Researcher: The target is a bacterial HIT domain-containing protein: MDESQRLAGFRAKFRVDELLVAKTPAWSWSVRPAQATLGCGVLSLNRHAAQFSEVTAAEMADLSGLLGKLERAVQSAFGYDRINYLMLMMVDHQVHFHVIPRYAASRQFAGLEWVDPGWPAFPALTEQQHDRRTDVLALIHQELQAACTD

The starting nanobody, numbered sequentially along its chain, is: QVQLVESGGGSVQAGGSLRLSCAASGSTSSLRRMGWFRQAPGKEREGVAALDSEYGYTYYADSVKGRFTVSLDNAKNTVYLQMNSLKPEDTALYYCAARVVFITREERLGGARYWGQGTQVTVSA

Backbone model:
């Protein structure tokens, strides 16, 4: 089945289950494997859909609640100045947003300095900060999970 | 389930010393990036000192450098603020905090996930 395989391929590529921070019946919020800025995430629909217009009213209502949780958690964890949501789907034809926290000044986290190289312009979505630190995704994941426990 | 309890506040004359303590209870997350903020009357809460003991990073506000020292006793889950050469402008409500956000280059703290109730420090001329 093309649809089942596309969804499974998307979830494997973005490691959605491994990096999951929070899930609703309709949406998953997971840590983005490539950290363009500190705390980058992926918001993805739990069923296959290739176009944003396919999302139902109930699924959008579900997203609204998750966005509140996401924004509070990322703010508590990393203190972003702005947050960007990008639905591009140029390669991965599955409804998802790249979630990109934005920073006017650098942050210190996990012994590393994190910058926003695109501030205040468009996010530098292709950047991967500190990809040589193999433990950093786990530390970001743990920080966001802890921020959600309230 | 995370609680931070400050103690050691009080009144002292300028030039004196106080040592604040903050006992942490709850998850191990209460030990990460611990520090102190303060809020003087009519002013916004500001970061005073904090440490990330796992990575050896410390922060001190310029106004307290050389006078205040933050430290951690891992065995007791307790963070301390040693305040020497106190000045009237150090008068404030002092808050213990955990999971503090470090903002480098601007050299300040951006907030924290967990907070204590605060302990008053009053420094008279």
């Amino acid at each position: 089945m093309d649809e089942s395989q596309r969804l499974a391929g998307f979830r494997a590529k973005f490691r959605v289950d491994e990096l999951l921070v929070a899930k609703t019946p309709a949406w998953s919020w997971s840590v983005r494997p490539a950290q363009a800025t500190l705390g980058c995430g992926v918001l993805s629909l739990n069923r296959h859909a290739a176009q944003f217009s396919e999302v139902t009213a109930a699924e959008m209502a579900d997203l609204s609640g998750l966005l509140g949780k996401l924004e509070r958690a990322v703010q508590s964890a990393f203190g972003y100045d702005r947050i960007n949501y990008l639905m591009l789907m140029m390669v991965d034809h599955q409804v998802h947003f790249h979630v990109i926290p934005r920073y006017a000044a650098s942050r210190q986290f996990a012994g590393l300095e994190w910058v926003d190289p695109g501030w205040p312009a468009f996010p530098a979505l292709t950047e991967q900060q500190h990809d040589r630190r193999t433990d950093v995704l786990a530390l970001i994941h743990q920080e966001l999970q802890a921020a959600c426990t309230d | 389930q995370v609680q931070l309890v400050e103690s050691g506040g009080g009144s002292v004359q300028a030039g004196g010393s106080l040592r604040l303590s903050c006992a942490a209870s709850g998850s191990t997350s209460s030990l990460r990036r611990m520090g102190w903020f303060r809020q003087a009357p009519g002013k916004e809460r500001e970061g005073v000192a904090a440490l990330d003991s796992e990575y050896g990073y410390t922060y001190y506000a310029d106004s307290v450098k050389g006078r205040f020292t933050v430290s951690l006793d891992n065995a007791k889950n307790t963070v301390y603020l040693q305040m020497n050469s106190l000045k009237p402008e150090d008068t404030a409500l002092y808050y213990c905090a955990a999971r503090v956000v470090f903002i480098t280059r601007e050299e300040r703290l951006g907030g924290a996930r967990y907070w204590g109730q605060g302990t008053q420090v009053t420094v008279s001329a």

How does it sit?

Modeller: All structures and binding outcomes here are computed, not measured. The nanobody's CDR3 runs alongside a target strand, with Phe102 and Thr104 pairing backbone to backbone with target Gln108 and Ser106. Two CDR2 tyrosines rest nearby. Binder Arg33 and Arg99 form salt bridges with Glu143 on a target helix, and binder Arg113 forms one with target Asp150.

Researcher: What does Tyr57→Thr/Thr104→Leu do to the binder?

Modeller: Both original residues lie against target Gln108, and Thr104 also hydrogen-bonds to Ser106. The mutant is predicted to destabilize the complex. It has no reliable pose, so the cost could come from losing the ring, the threonine hydroxyl or something else.

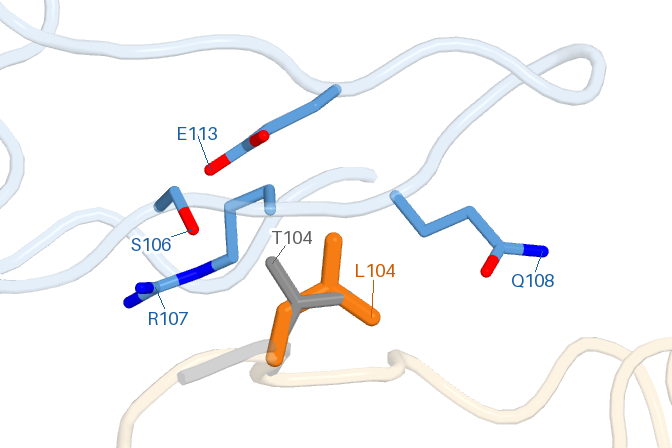
Thr104→Leu, with the old side chain gray, the new one orange, and target Ser106, Arg107, Gln108 and Glu113 blue. Here and below, any dashes link polar atoms that lie close in one sampled model; the description keeps to bonds found in a majority of the models.

Researcher: And Arg113→His?

Modeller: Besides pairing with target Asp150, this arginine touches Ala147 and hydrogen-bonds to its backbone. Histidine is predicted to destabilize the complex greatly, and no dependable pose emerges. Shorter and mostly neutral, it probably cannot supply the same reach or charge.

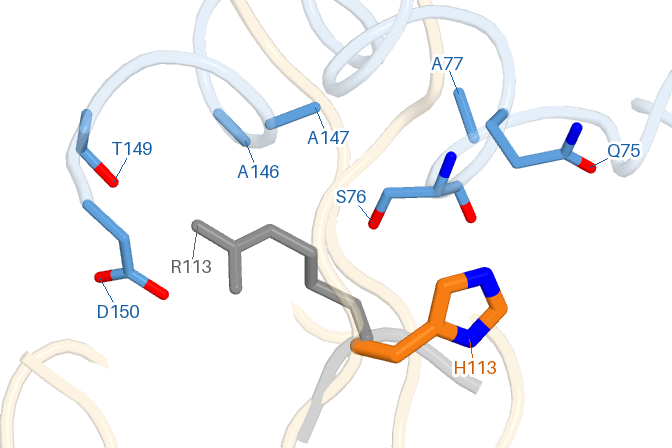
Arg113→His overlaid on the starting pose, near target Ser76, Ala147 and Asp150.

Researcher: What about Tyr57→Leu/Phe102→Thr?

Modeller: Both aromatic residues contact target Gln108, Phe102 through backbone pairing as well. Strong destabilization is predicted. The binder's placement is uncertain; smaller side chains may leave the strand poorly covered, but neither replacement can be singled out.

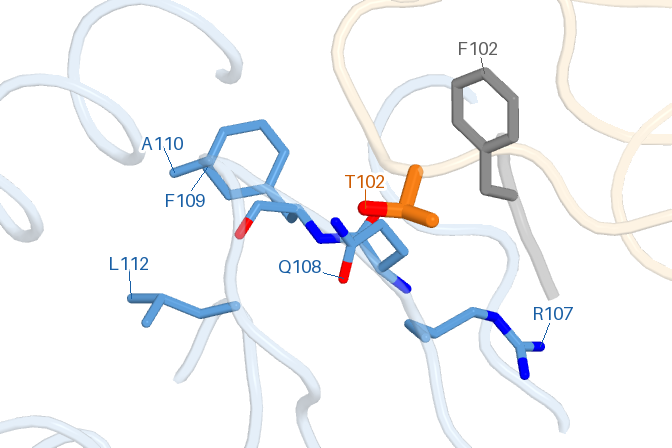
Phe102→Thr overlaid on the starting pose, beside target Arg107, Gln108 and Phe109.

Researcher: How does Tyr55→Phe/Thr104→Ser fare?

Modeller: Tyr55 covers target Ala110 and Gly111, while Thr104 meets Ser106 and Gln108. This mutant is predicted to stabilize the complex and becomes the template, the design that further replacements build on. Phe55 covers the same loop, suggesting the hydroxyl is dispensable. Ser104 keeps its bonds to target Ser106 but leaves Gln108, and binder Arg105 gains a backbone hydrogen bond to Ser106. Either replacement could be responsible.

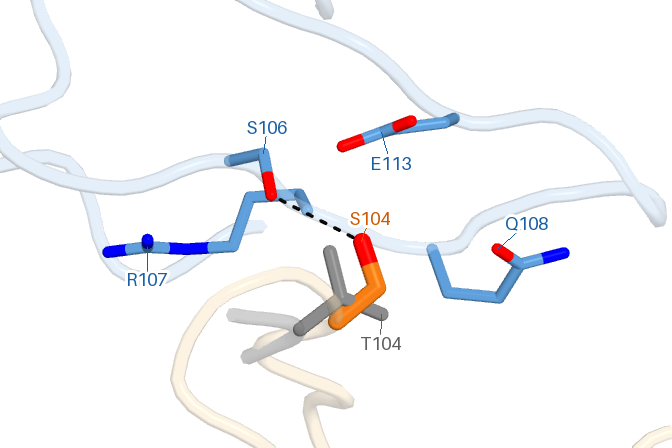
Thr104→Ser beside target Ser106, Arg107 and Gln108.

Researcher: From there, Phe55→Val/Tyr57→Gly?

Modeller: Phe55 sits on target Ala110 and Gly111, and Tyr57 on Gln108. Replacing both is predicted to destabilize the complex severely. No trustworthy pose results, plausibly because CDR2 loses the broad rings it lays against the target.

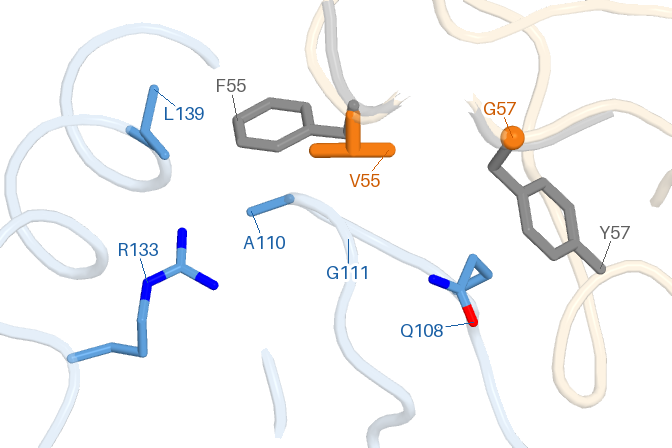
Phe55→Val/Tyr57→Gly overlaid on the template's pose, with target Gln108, Ala110 and Gly111.

Researcher: And Ser29→Leu/Val101→Ile?

Modeller: Ser29, in CDR1, has no lasting partner, and Val101 touches target Phe78. The prediction is a more stable complex, so both enter the template. Leu29 reaches target Gln142 and Ala146, Ile101 spans Ala77 and Phe78, and binder Arg99 adds a hydrogen bond to the backbone of target Glu143. Larger nonpolar side chains probably fit these helical surfaces better, though their separate shares are unknown.

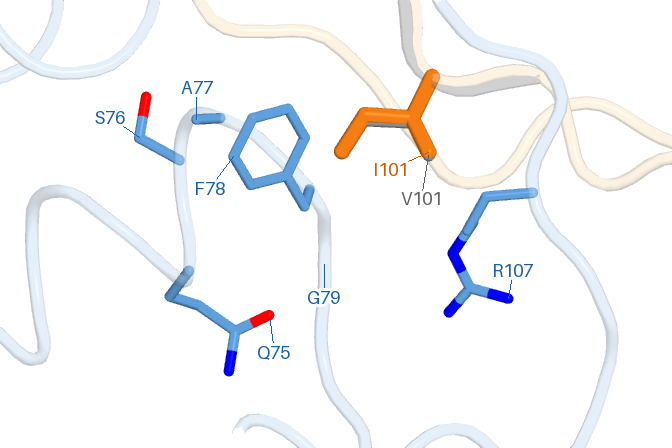
Val101→Ile near target Ala77, Phe78 and Arg107.

Researcher: What happens with Arg33→Val?

Modeller: Arg33, in CDR1, leans on target Phe109 and pairs with Glu143. Valine is predicted to destabilize the complex sharply, leaving the binder without a clear placement. A short, neutral side chain cannot form that salt bridge, which is the likely cause.

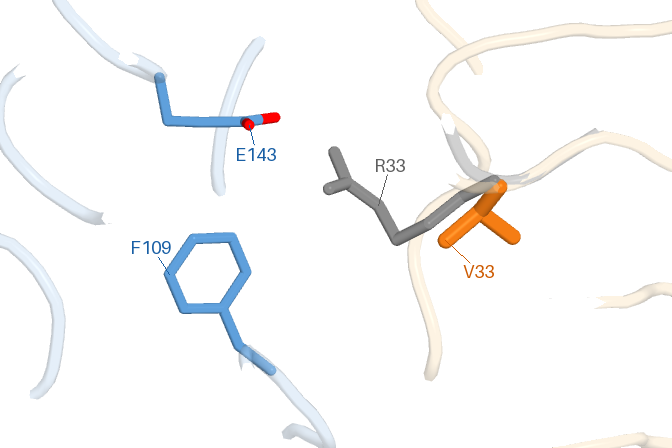
Arg33→Val overlaid on the template's pose, with target Phe109 and Glu143.

Researcher: And Arg32→Tyr/Tyr57→Phe?

Modeller: Arg32 hydrogen-bonds to target Gln142, and Tyr57 rests on Gln108. A large loss of stability is predicted. Phe57 keeps its contact, but Tyr32 finds no regular partner, and binder Ser104 loses its backbone pairing with target Ser106. Removing the arginine may matter, though this pair cannot establish that.

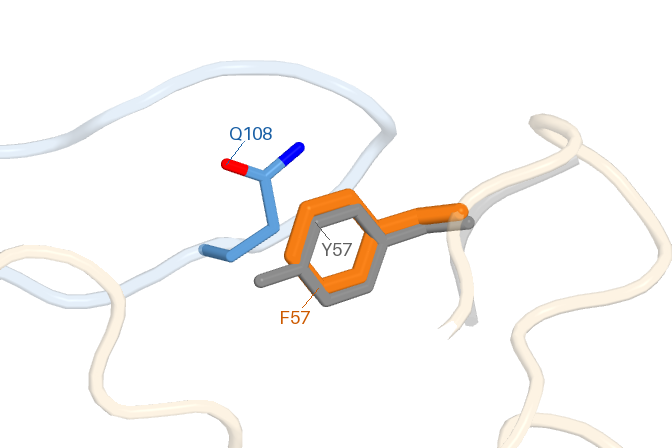
Tyr57→Phe beside target Gln108.

Researcher: What about Ser104→Gly?

Modeller: Serine holds target Ser106 through backbone pairing and a further hydrogen bond. Glycine is predicted to stabilize the complex and joins the template. The pairing survives, the glycine backbone now bonds to target Gln108, and binder Arg105 settles against target Glu113. Having no side chain probably lets the loop fit the strand more closely.

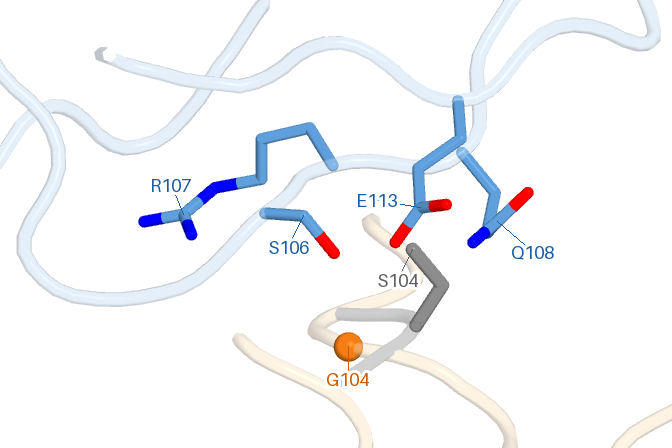
Ser104→Gly with target Ser106, Gln108 and Glu113.

Researcher: How about Ile103→Leu?

Modeller: Ile103 lies against target Arg107. Its isomer is predicted to destabilize the complex greatly. Leucine still touches Arg107, but binder Gly104 loses its bond to target Gln108. Isoleucine branches next to the backbone and favors extended conformations, so it may hold this stretch in shape.

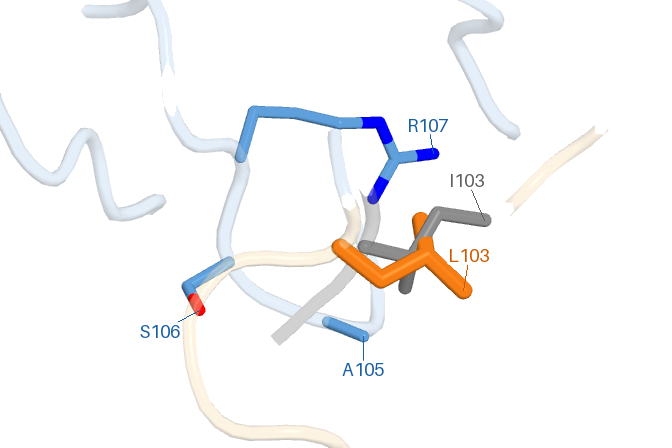
Ile103→Leu beside target Ala105, Ser106 and Arg107.

Researcher: And Arg33→Met/Ile103→Ser?

Modeller: The originals supply a salt bridge to target Glu143 and packing against Arg107, respectively. The modelled complex is far less stable, with no convincing pose. Lost charge and lost nonpolar bulk could both contribute, since each position is sensitive on its own.

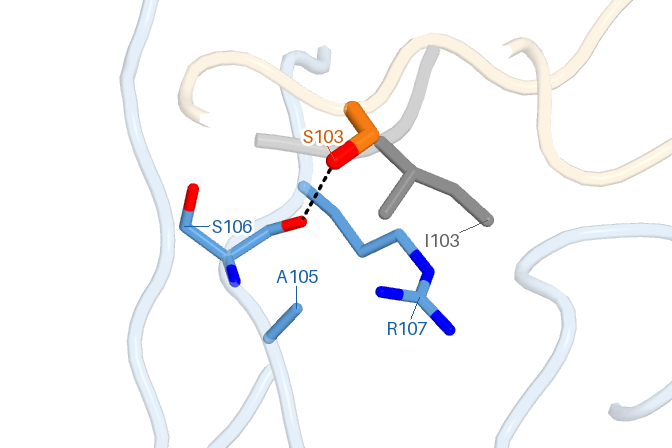
Ile103→Ser near target Ala105, Ser106 and Arg107.

Researcher: What does Gly104→Leu/Arg113→Lys do?

Modeller: Gly104 bonds to target Ser106 and Gln108; Arg113 now engages target Ser76 as well as Ala147 and Asp150. The pair is predicted to destabilize the complex strongly. Lysine retains Ala147 and the salt bridge but loses the Ser76 hydrogen bond. Leucine keeps the backbone pairing and touches target Arg107, Gln108 and Glu113, but the Gln108 bond disappears, as does binder Arg105's packing on Glu113. Leucine may crowd the loop, and lysine may bond less widely than arginine.

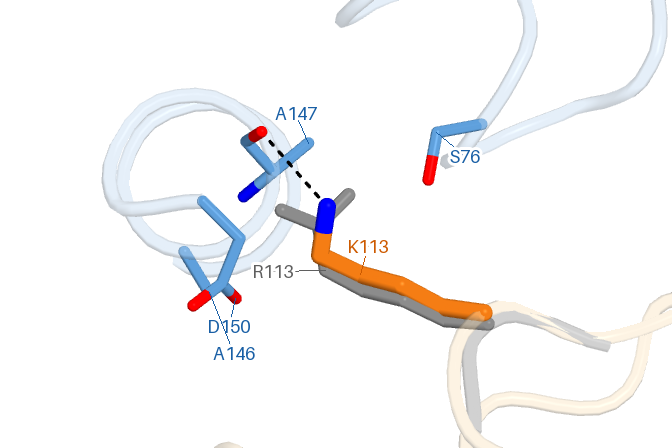
Arg113→Lys with target Ser76, Ala147 and Asp150.

Researcher: And Tyr57→Glu/Arg113→Phe?

Modeller: In this template Tyr57 touches target Gln108 and Gly111 and bonds to the Gln108 backbone, while Arg113 holds Ser76, Ala147 and Asp150. Severe destabilization is predicted. Glu57 only grazes the target, and Phe113 meets Ser76 and Asp150 without polar bonds. Binder Arg32 and Arg99 gain salt bridges to target Glu143 and Asp150, respectively, apparently too little to compensate.

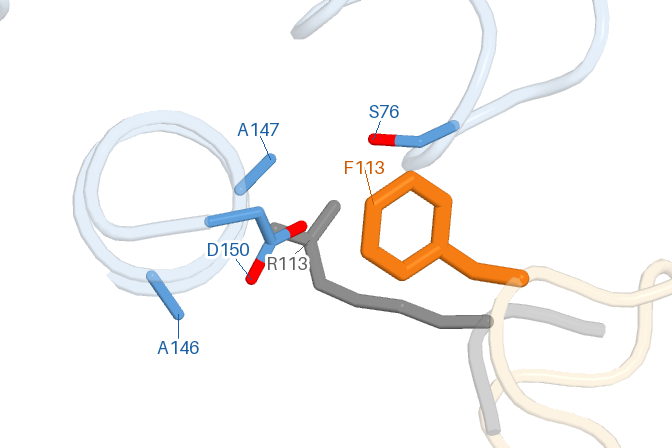
Arg113→Phe beside target Ser76, Ala147 and Asp150.

Researcher: What about Arg33→Leu/Tyr57→Phe?

Modeller: Arg33 pairs with target Glu143, and Tyr57 engages Gln108 and Gly111. This mutant is predicted to destabilize the complex. Leu33 hardly reaches Glu143; Phe57 stays on Gln108 but loses the hydrogen bond and the Gly111 contact. The missing charge, the missing hydroxyl or both may account for it.

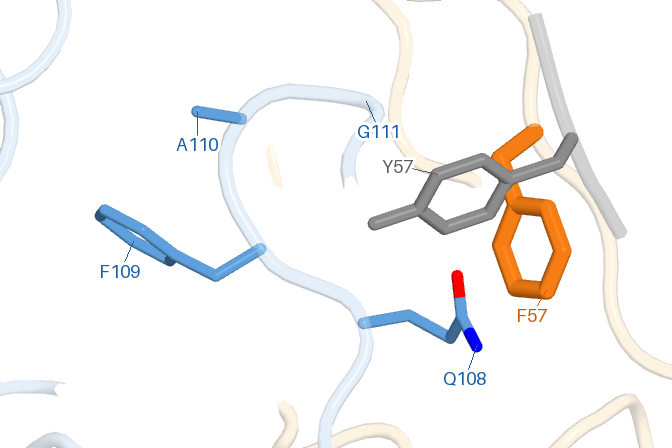
Tyr57→Phe with target Gln108, Phe109, Ala110 and Gly111.

Researcher: How does Arg32→Asn fare?

Modeller: Here Arg32 only brushes target Leu139, Gln142 and Glu143. Even so, the complex is predicted to lose stability. Asparagine makes no persistent contact. Longer-range attraction between arginine and Glu143 might matter, but direct contacts explain little.

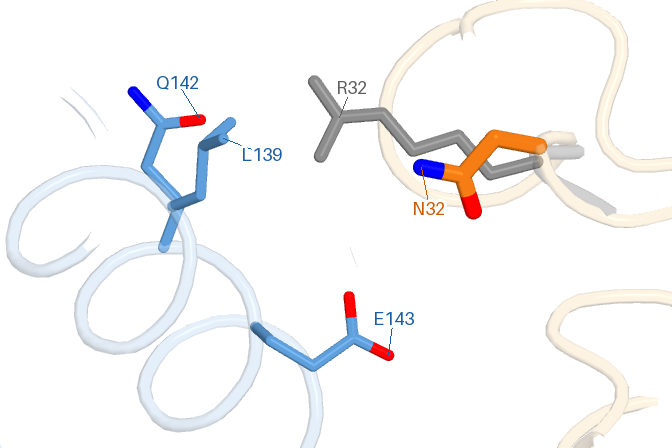
Arg32→Asn near target Leu139, Gln142 and Glu143.

Researcher: And Arg105→Gly?

Modeller: Binder Arg105 lies against target Glu113 in a salt bridge. Glycine is predicted to destabilize the complex. Its backbone bonds to target Ser106, but the bridge is gone, along with binder Gly104's bond to target Gln108. The arginine probably anchors this part of CDR3.

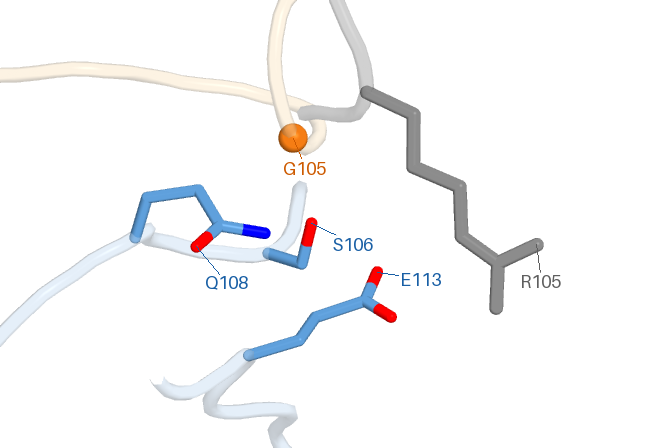
Arg105→Gly with target Ser106, Gln108 and Glu113.

Researcher: What about Arg32→Tyr alone?

Modeller: Arg32 again has only glancing contact with the target helix around Gln142. Tyrosine is predicted to destabilize the complex greatly. It finds no steady partner, and binder Tyr114 loses its hydrogen bond and packing with target Asp150. The effect may be indirect; the local contacts do not explain its size.

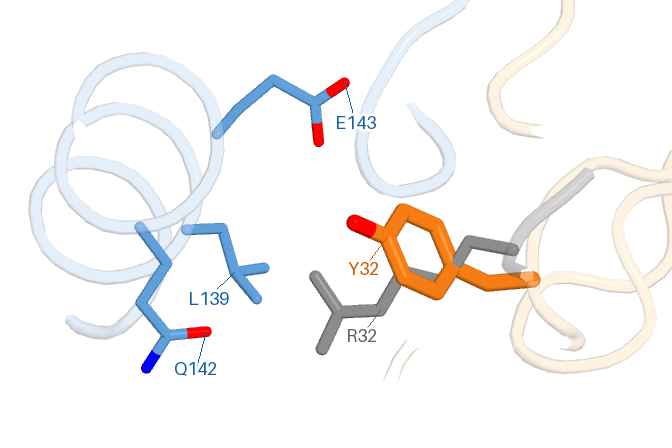
Arg32→Tyr beside target Leu139, Gln142 and Glu143.

Researcher: Which design is best overall?

Modeller: The template carrying Ser29→Leu/Tyr55→Phe/Val101→Ile/Thr104→Gly. It is predicted to form a far more stable complex than the start, with a confidently modelled interface, although Leu29 is no longer among the steady contacts.

Its sequence is: QVQLVESGGGSVQAGGSLRLSCAASGSTLSLRRMGWFRQAPGKEREGVAALDSEFGYTYYADSVKGRFTVSLDNAKNTVYLQMNSLKPEDTALYYCAARVIFIGREERLGGARYWGQGTQVTVSA

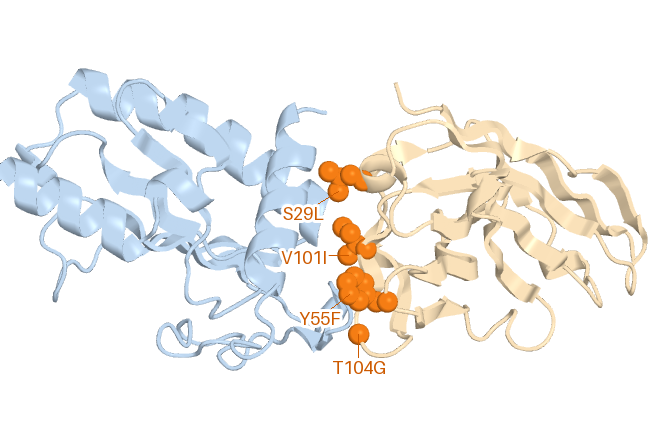
The whole final complex, with the target pale blue, the binder pale orange and side chains that differ from the start as orange spheres.

Researcher: So what does this target want from a binder?

Modeller: The predictions favor a CDR3 whose backbone pairs with target Ser106 and Gln108, using Phe102, isoleucine at 103 and a tiny residue, preferably glycine, at 104. Beside it, they favor nonpolar Ile101 on target Ala77 and Phe78, an aromatic ring at 55 over Ala110 and Gly111, and tyrosine at 57 against Gln108, though that evidence comes from paired replacements.

The target's acidic residues are best met by binder arginines: 33 and 99 for Glu143, 105 for Glu113, and 113, helped by Tyr114, for Asp150. Arg32 is also worth keeping despite its sparse contacts. The predictions argue against removing these charges, stripping the CDR2 rings, adding bulk at 104, or assuming that leucine can stand in for isoleucine at 103.